Q: The target is a YcfA-like protein, and the binder is a nanobody.

Target sequence: MNMLNARHLKTLSLIFSVPTPSALEWRKIEVLFIALGAKVSEGKGSRVRFEINNVVASFHRPHPDKEAKIYQVRDAKTFLETIGVKP

Starting design: EVQLVESGGGVVQPGGSLRLSCAASGFTSDLAVMYWYRQAAGIERELIASIVGTRITQYVKSVKGRFTISRDNSENTMYLQMNSLRAEDTGLYYCAKLDPDNDDDDDNDNNGVDYWGQGTLVTVSS

In silico complex, binder last:
Amino acid sequence: MNMLNARHLKTLSLIFSVPTPSALEWRKIEVLFIALGAKVSEGKGSRVRFEINNVVASFHRPHPDKEAKIYQVRDAKTFLETIGVKP
Amino acid sequence: EVQLVESGGGVVQPGGSLRLSCAASGFTSDLAVMYWYRQAAGIERELIASIVGTRITQYVKSVKGRFTISRDNSENTMYLQMNSLRAEDTGLYYCAKLDPDNDDDDDNDNNGVDYWGQGTLVTVSS
Repeated sequence: MNMLNARHLKTLSLIFSVPTPSALEWRKIEVLFIALGAKVSEGKGSRVRFEINNVVASFHRPHPDKEAKIYQVRDAKTFLETIGVKP
Repeated sequence: EVQLVESGGGVVQPGGSLRLSCAASGFTSDLAVMYWYRQAAGIERELIASIVGTRITQYVKSVKGRFTISRDNSENTMYLQMNSLRAEDTGLYYCAKLDPDNDDDDDNDNNGVDYWGQGTLVTVSS
């Protein structure tokens, strides 16, 4: 899927922002990855894995907080850069 | 305060080209999402192209392959190169900006645009 809506594009913009946002909700990052065509695999507990073009990124969904940790946003940025998504 | 000013509209024959500019003033993020919209008479304003940074671009089908959105970070200016213009491209063209630093998106009343320009008129006629 290559038609991203405004919310997806805002999330993409936020992931690449400086300074790295501390209030970006994890669910928005996950929705963006799915819209980019990621295959999603659930692991034990809060673990989740995304795969695009044979590139894999693994995360723990934050719980009970909704916001992604700063390091998770940076990992999301690295994943996107690796698959060629660079604003 | 952010202001967006479009320029470059005019009258052109079918098959012709125009280049629109959108100059942004005030504080802006280099990674803000920017858009071109157009509005023909009697029709709702429609999104035609979007850009994030300088490399992530999207187009609606009616303009894909004919229009190119681009952005110059050093001049804080966005462009729309319009080639192979058709009569149905006639309308008022707006640039628009979504600021990623706005964090209120829990309701769906603000899922598009934070700032609008005033528009520049493009008329395609023989």

How does the nanobody sit on the target?

A: It covers a helix running from target A6 to F16, along with nearby loop residues. In CDR1, L31 and V33 lie on that helix. In CDR2, V52, R55 and I56 gather around the target's tail, V85 to P87, while Q58 meets target M3 and L4. CDR3 rests L98 and P100 against the helix and pairs D105 with target K28. Numbering runs sequentially along each chain, without an antibody scheme. Every structure and binding outcome here is computed, not measured.

Q: With that design as the parent, is Q58S likely to make the binder stickier?

A: No, likely less sticky. Binder Q58 lies against target M3 and L4 and hydrogen-bonds to the L4 backbone. Serine may be too short to do the same, though the variant has no reliable modelled pose to confirm it.

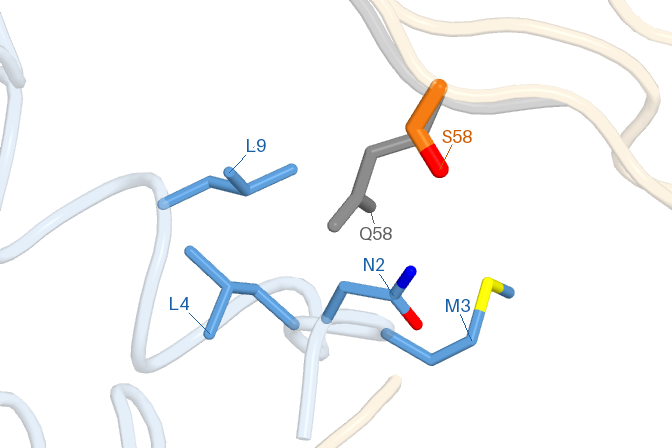
Q58S laid onto the parent's pose near target M3 and L4, with the old side chain gray, the new one orange and target residues blue. Here and below, any dashes link polar atoms that lie close in one sampled model; a bond that most other predictions lack is treated as absent in the text.

Q: Evaluate L31V+G53S: better binder, worse binder, or equivalent?

A: A worse binder, by prediction. Binder L31 contacts target F16 and P87 and bonds through its backbone to target S13, while binder G53 just grazes P87. The variant's placement is uncertain, and neither mutation can be blamed individually.

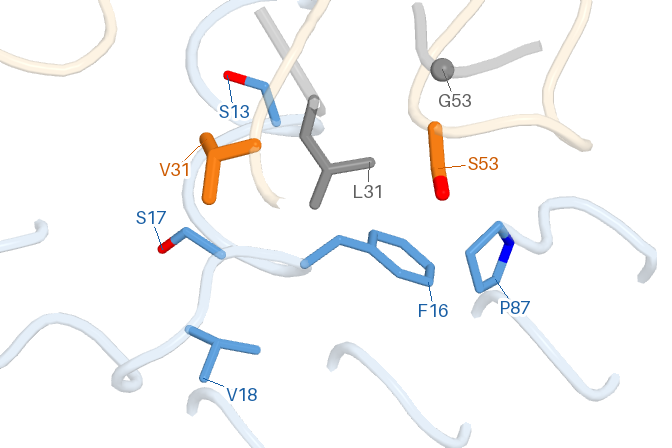
L31V+G53S beside target S13, F16 and P87.

Q: Does Y35R+S50R bring about stronger binding than the parent's?

A: No, predicted binding weakens. Binder Y35 and S50 lightly touch target L9, with Y35 also near target A6. No dependable pose emerges, but two long, charged side chains plausibly suit this nonpolar patch poorly.

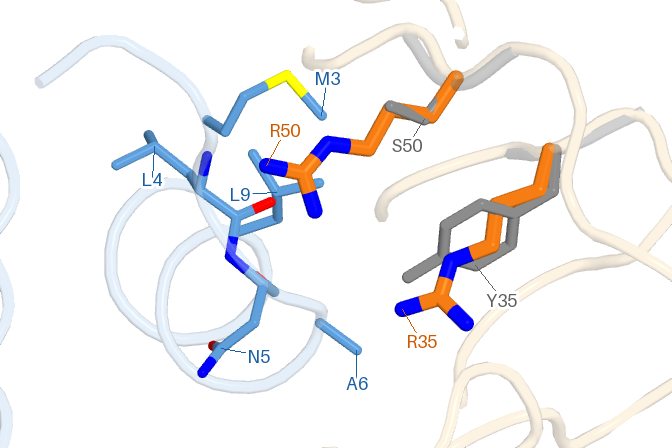
Y35R+S50R laid onto the parent's pose near target A6 and L9.

Q: Is the L31T variant a stronger binder than the parent?

A: Yes, it is predicted to be far stronger, and it becomes the parent. Threonine keeps the backbone hydrogen bond to target S13 and the contact with F16. It gives up target P87 but adds a hydrogen bond to the S13 backbone. A small polar group that can bond to the helix seems to suit this spot better than leucine's hydrocarbon.

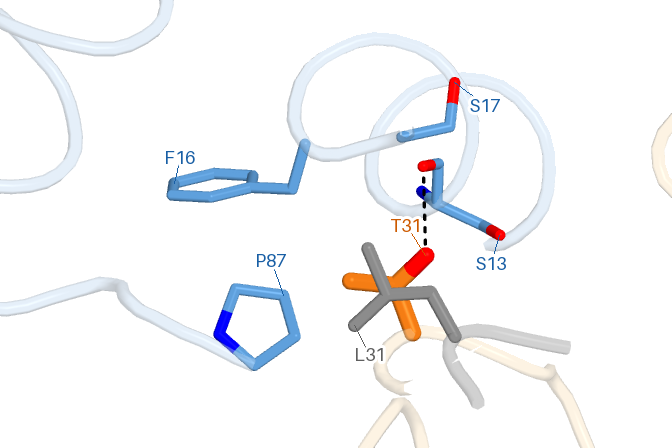
L31T beside target S13, F16 and P87.

Q: I need a binder at least as good as this new parent. Does R55G+D104N clear that bar?

A: No, it is expected to fall short. Binder R55 hydrogen-bonds to the backbone of target K86 and P87, which glycine hardly reaches. Binder D104 has a backbone bond to target R7 and a salt bridge to K28, whereas asparagine only brushes target K10. Binder Y35 gains contact with target L9, apparently too little to compensate.

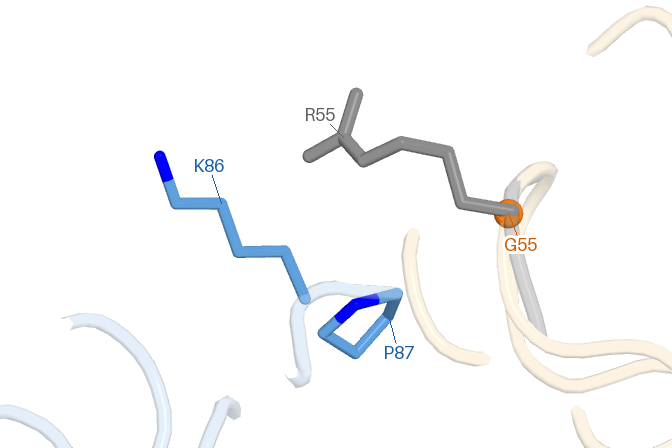
R55G, from R55G+D104N, beside target K86 and P87.

Q: Would R55G alone hurt how this binder sticks?

A: Yes, it's predicted to hurt. Removing arginine relieves a close approach to the like charge of target K86, but also sacrifices the packing and backbone hydrogen bonds at K86 and P87. That hold on the tail seems to outweigh any repulsion.

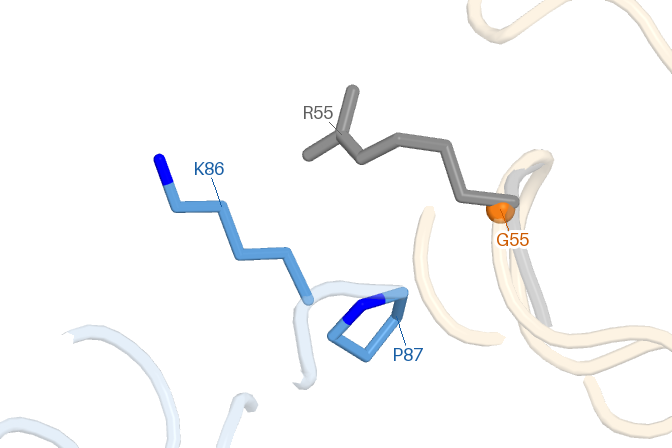
R55G beside target K86 and P87.

Q: Is L98D likely to make the binder stickier?

A: No, likely less sticky. Binder L98 rests against target K10, while aspartate only skims K10 and A6 and forms no salt bridge. Lysine has a long hydrocarbon stem beneath its charge, and leucine probably makes use of that surface.

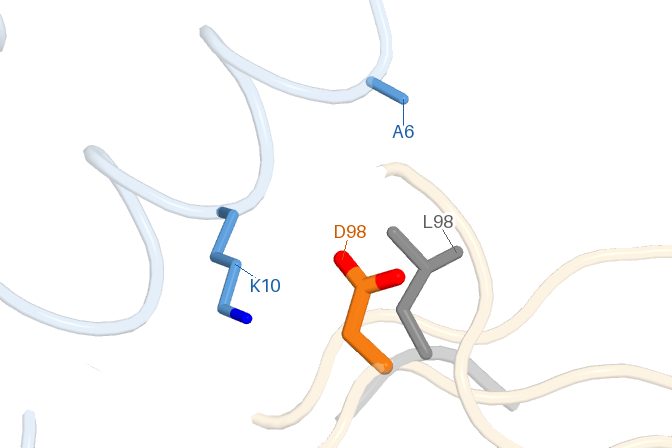
L98D beside target A6 and K10.

Q: How does R55L+Y59A rate: better, worse, or equivalent?

A: Far worse, as modelled. Leucine still contacts target P87, but its side chain cannot make arginine's hydrogen bonds to the tail. Binder position 59 has only a glancing contact with target M3 either way, and binder V60 now settles against M3. The lost bonds are a likely cause, though removing the tyrosine may also matter.

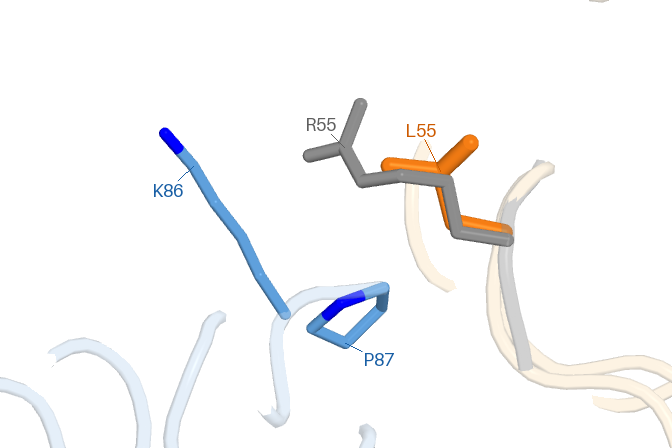
R55L, from R55L+Y59A, beside target K86 and P87.

Q: Does V52I bring about stronger binding?

A: No, computed binding weakens sharply. Binder V52 nestles among target L9, L12, S13 and P87. Isoleucine loses the S13 contact, and binder R55 loses its bond to the P87 backbone. The site appears so snug that one extra carbon disturbs the neighbours.

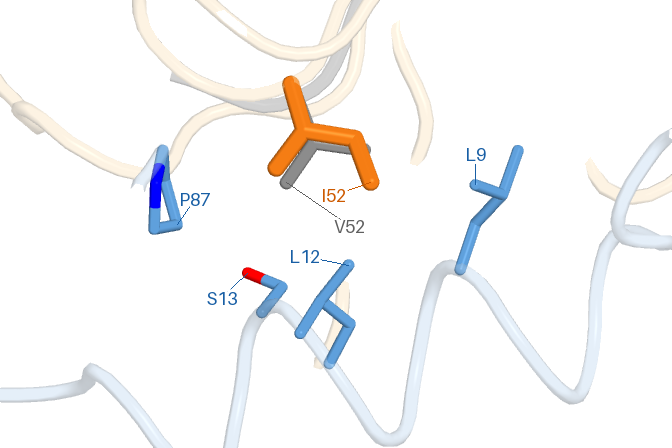
V52I among target L9, L12, S13 and P87.

Q: Is the Q58F design a stronger binder than the parent?

A: No, it is predicted to be far weaker, and it cannot be placed with confidence. A phenyl ring might seem to suit target M3 and L4, but it cannot replace glutamine's hydrogen bond to the L4 backbone. Taken with Q58S, this suggests the position needs both reach and a polar tip.

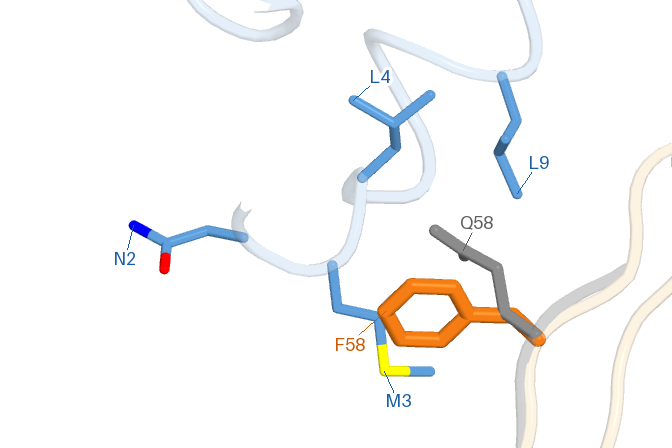
Q58F laid onto the parent's pose near target M3 and L4.

Q: If I need to at least equal the parent, does T31N clear the bar?

A: Yes, it roughly matches it in predicted binding, so the parent keeps T31. Asparagine preserves the hydrogen bonds to target S13 and the contact with F16, which fits a preference for a compact polar residue. It also bonds to target S17 and leans on S13 and P87, without evident benefit.

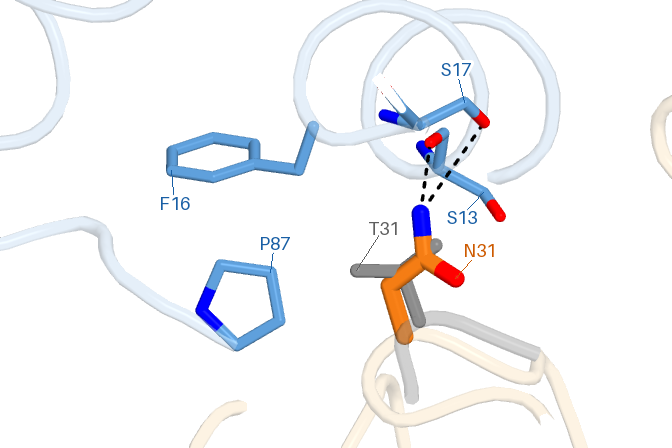
T31N beside target S13, F16, S17 and P87.

Q: Would R55N hurt binding?

A: Yes, it's predicted to hurt badly. Asparagine can donate hydrogen bonds, but it probably cannot span the distance arginine covers to the backbone of target K86 and P87. There is no trustworthy pose to check that against.

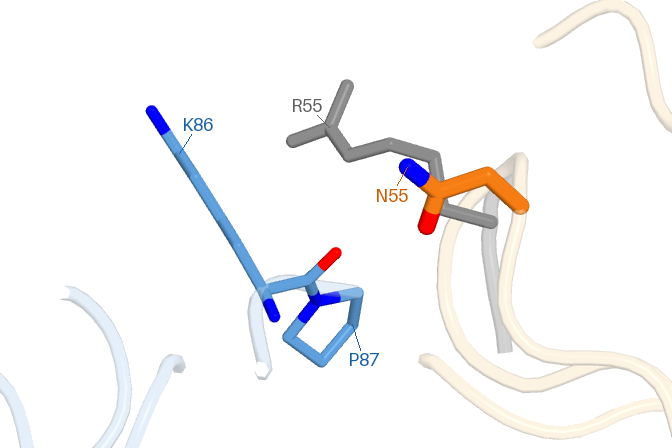
R55N laid onto the parent's pose near target K86 and P87.

Q: Is D104N+G112A likely to make the binder stickier?

A: Yes, likely stickier, and both mutations join L31T in the parent. Binder position 104 trades its bond to target R7 and salt bridge to K28 for a light touch on K10. Alanine at 112 grazes target A6, where glycine has no steady contact. Elsewhere, binder Y35 closes onto target L9, and binder D109 meets target N5 and bonds to the A6 backbone. CDR3 may be settling differently, but neither mutation appears alone, so the credit stays with the pair.

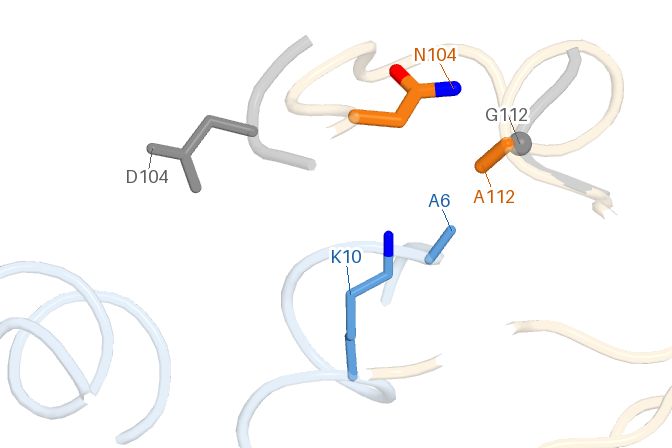
D104N+G112A near target A6 and K10, with the old binder laid onto the new pose.

Q: Evaluate V52I+D105Y against that parent: better, worse, or equivalent?

A: A far worse binder, by prediction. Isoleucine keeps target L9 and P87 but loses L12 and S13. Tyrosine lies against target R7 and K10, giving up aspartate's salt bridges to R27 and K28. Binder D107 swaps its salt bridge with target R7 for a backbone bond, and binder D109 lets go of target N5 and A6 as binder N110 takes up N5. V52I is already unfavorable in the previous parent, so the share due to D105Y is unclear.

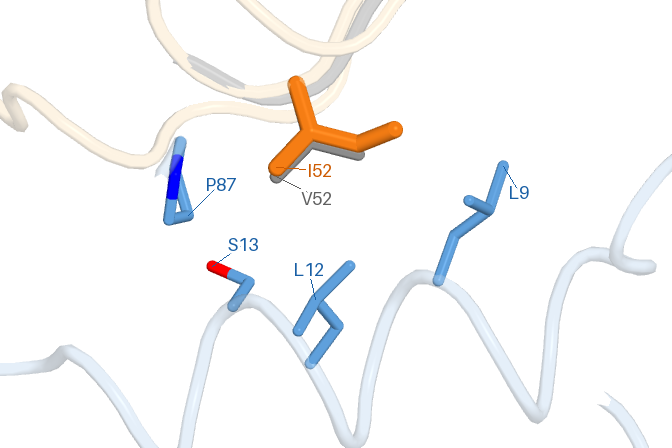
V52I, from V52I+D105Y, among target L9, L12, S13 and P87.

Q: Does V33I bring about stronger binding than the parent's?

A: Yes, stronger binding is predicted, and V33I is carried forward. Valine reaches only target L9, while isoleucine also covers K10 and S13. Binder P100 gains contact with those same residues, and binder N102 gains a hydrogen bond to K10. Fuller packing along the helix seems to outweigh losing binder T31's bond to the target S13 backbone and binder D105's salt bridge to target K28.

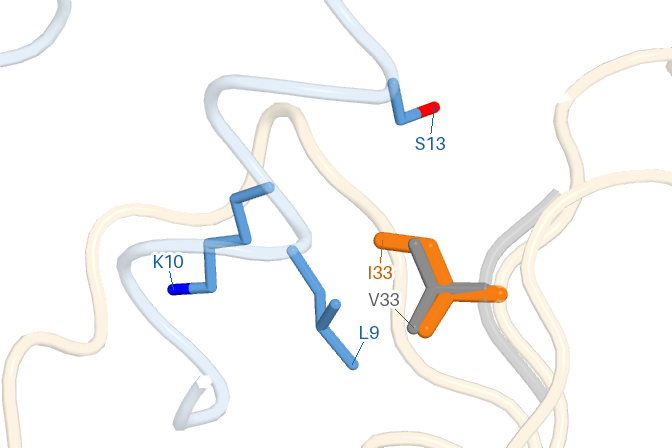
V33I beside target L9, K10 and S13.

Q: Is R55S+Q58S a stronger binder than this updated parent?

A: No, it is expected to be far weaker, with no reliable pose. Binder R55 and Q58 hold the target's backbone near opposite ends of its chain, at K86 and P87 and at L4. Shortening both probably releases both holds.

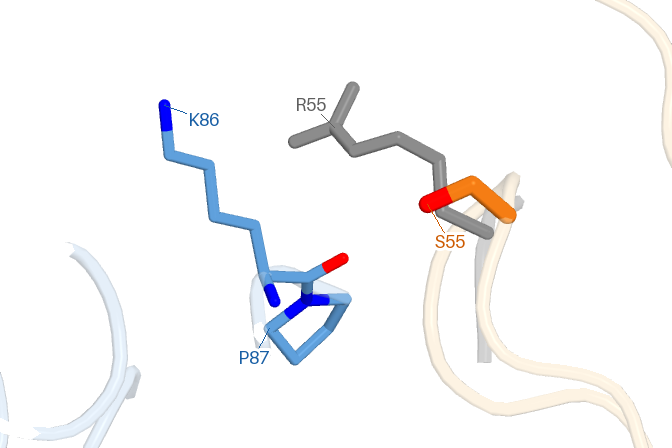
R55S, from R55S+Q58S, laid onto the parent's pose near target K86 and P87.

Q: Does T31N+G53F give me a binder at least as good as the parent?

A: No, it falls far short in the prediction. Asparagine keeps the backbone bond to target S13 but loses threonine's side-chain bond there and its packing against S13 and F16. Phenylalanine covers target S13, F16 and P87, where glycine only grazes P87. Meanwhile binder V52, R55 and P100 lose packing with target P87, K86 and L14, respectively. Since T31N alone is about neutral in an earlier parent, crowding by the ring is the likelier cause.

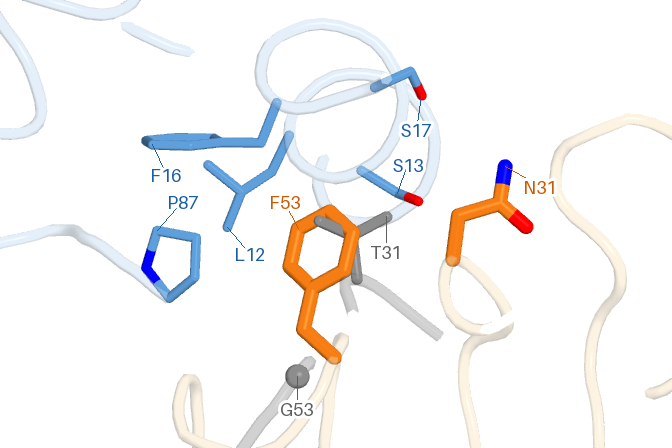
T31N+G53F beside target S13, F16 and P87.

Q: Would P100G hurt how the binder sticks?

A: Yes, it's predicted to hurt. Binder P100 sits against target K10, S13 and L14, all of which glycine scarcely reaches. Binder D105 regains its salt bridge to target K28, but the lost packing, and perhaps a floppier loop, seem to count for more.

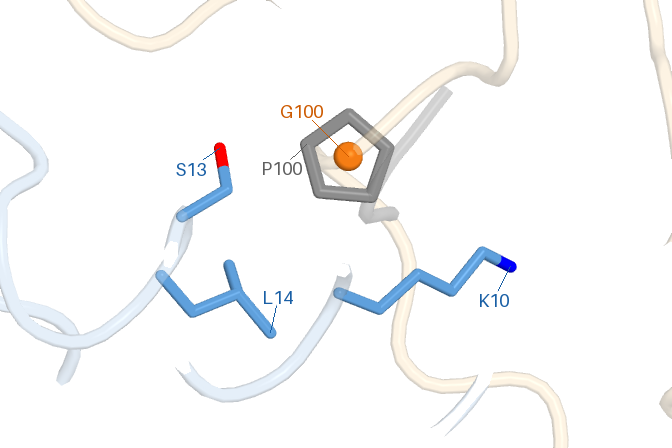
P100G beside target K10, S13 and L14.

Q: Is I33L likely to make the binder stickier?

A: No, likely much less sticky. Leucine keeps target L9 and K10 but misses S13. Binder T31 also loses its side-chain bond and packing at S13, and binder Y35 comes away from L9. The two side chains are the same size, so where they branch appears to be what matters.

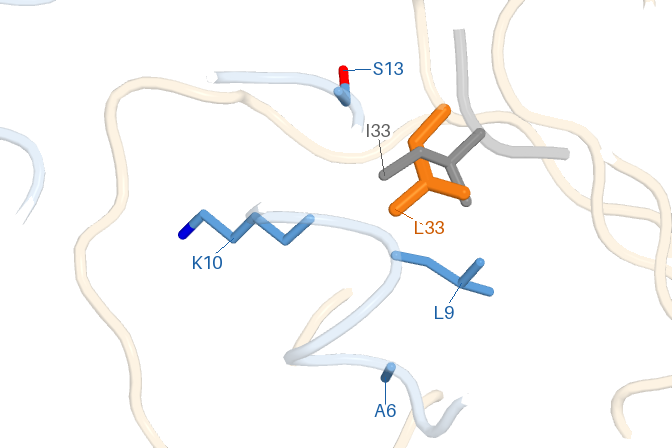
I33L beside target L9, K10 and S13.

Q: Which design ranks highest overall?

A: The one carrying L31T+V33I+D104N+G112A. It is predicted to bind far better than the starting design, and its interface is modelled with confidence.

Its sequence: EVQLVESGGGVVQPGGSLRLSCAASGFTSDTAIMYWYRQAAGIERELIASIVGTRITQYVKSVKGRFTISRDNSENTMYLQMNSLRAEDTGLYYCAKLDPDNDNDDDNDNNAVDYWGQGTLVTVSS

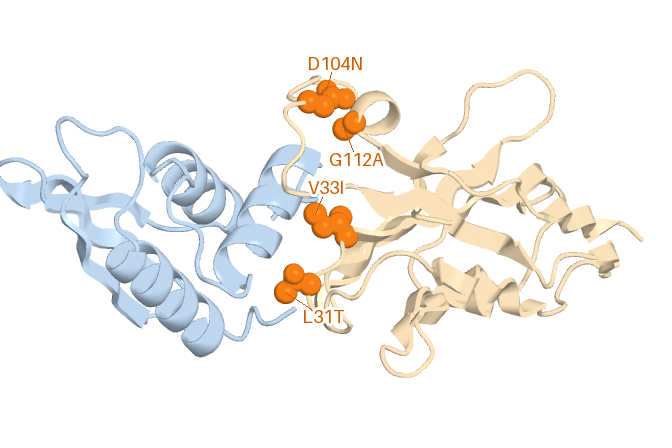
The whole final complex, with the target pale blue, the binder pale orange and the side chains that differ from the start as orange spheres.

Q: What does this target want from a binder?

A: The predictions favor closely fitted packing along the target's helix, with hydrogen bonds to the backbone on either side. On the helix, that means a compact polar residue at binder position 31, threonine or asparagine, to bond with target S13, and isoleucine at 33 to span target L9, K10 and S13. Binder L98 and P100 supply nonpolar surface around target K10, and valine fits at binder position 52.

On the flanks, they favor long polar side chains: binder R55 for the backbone of target K86 and P87, and binder Q58 for that of target L4. Binder I56 also lies along the tail, though no mutation tests it. In CDR3 they favor N104 and A112 together, in a loop where binder D107 pairs with target R7 and binder D109 bonds to target A6.

They disfavor shortening binder R55 or Q58 or making them nonpolar, putting aspartate at 98 or glycine at 100, and placing arginines at both 35 and 50. Keeping binder G53 looks prudent, although its replacements only come paired with other mutations. Even conservative swaps need care, since V52I and I33L each carry a large predicted cost.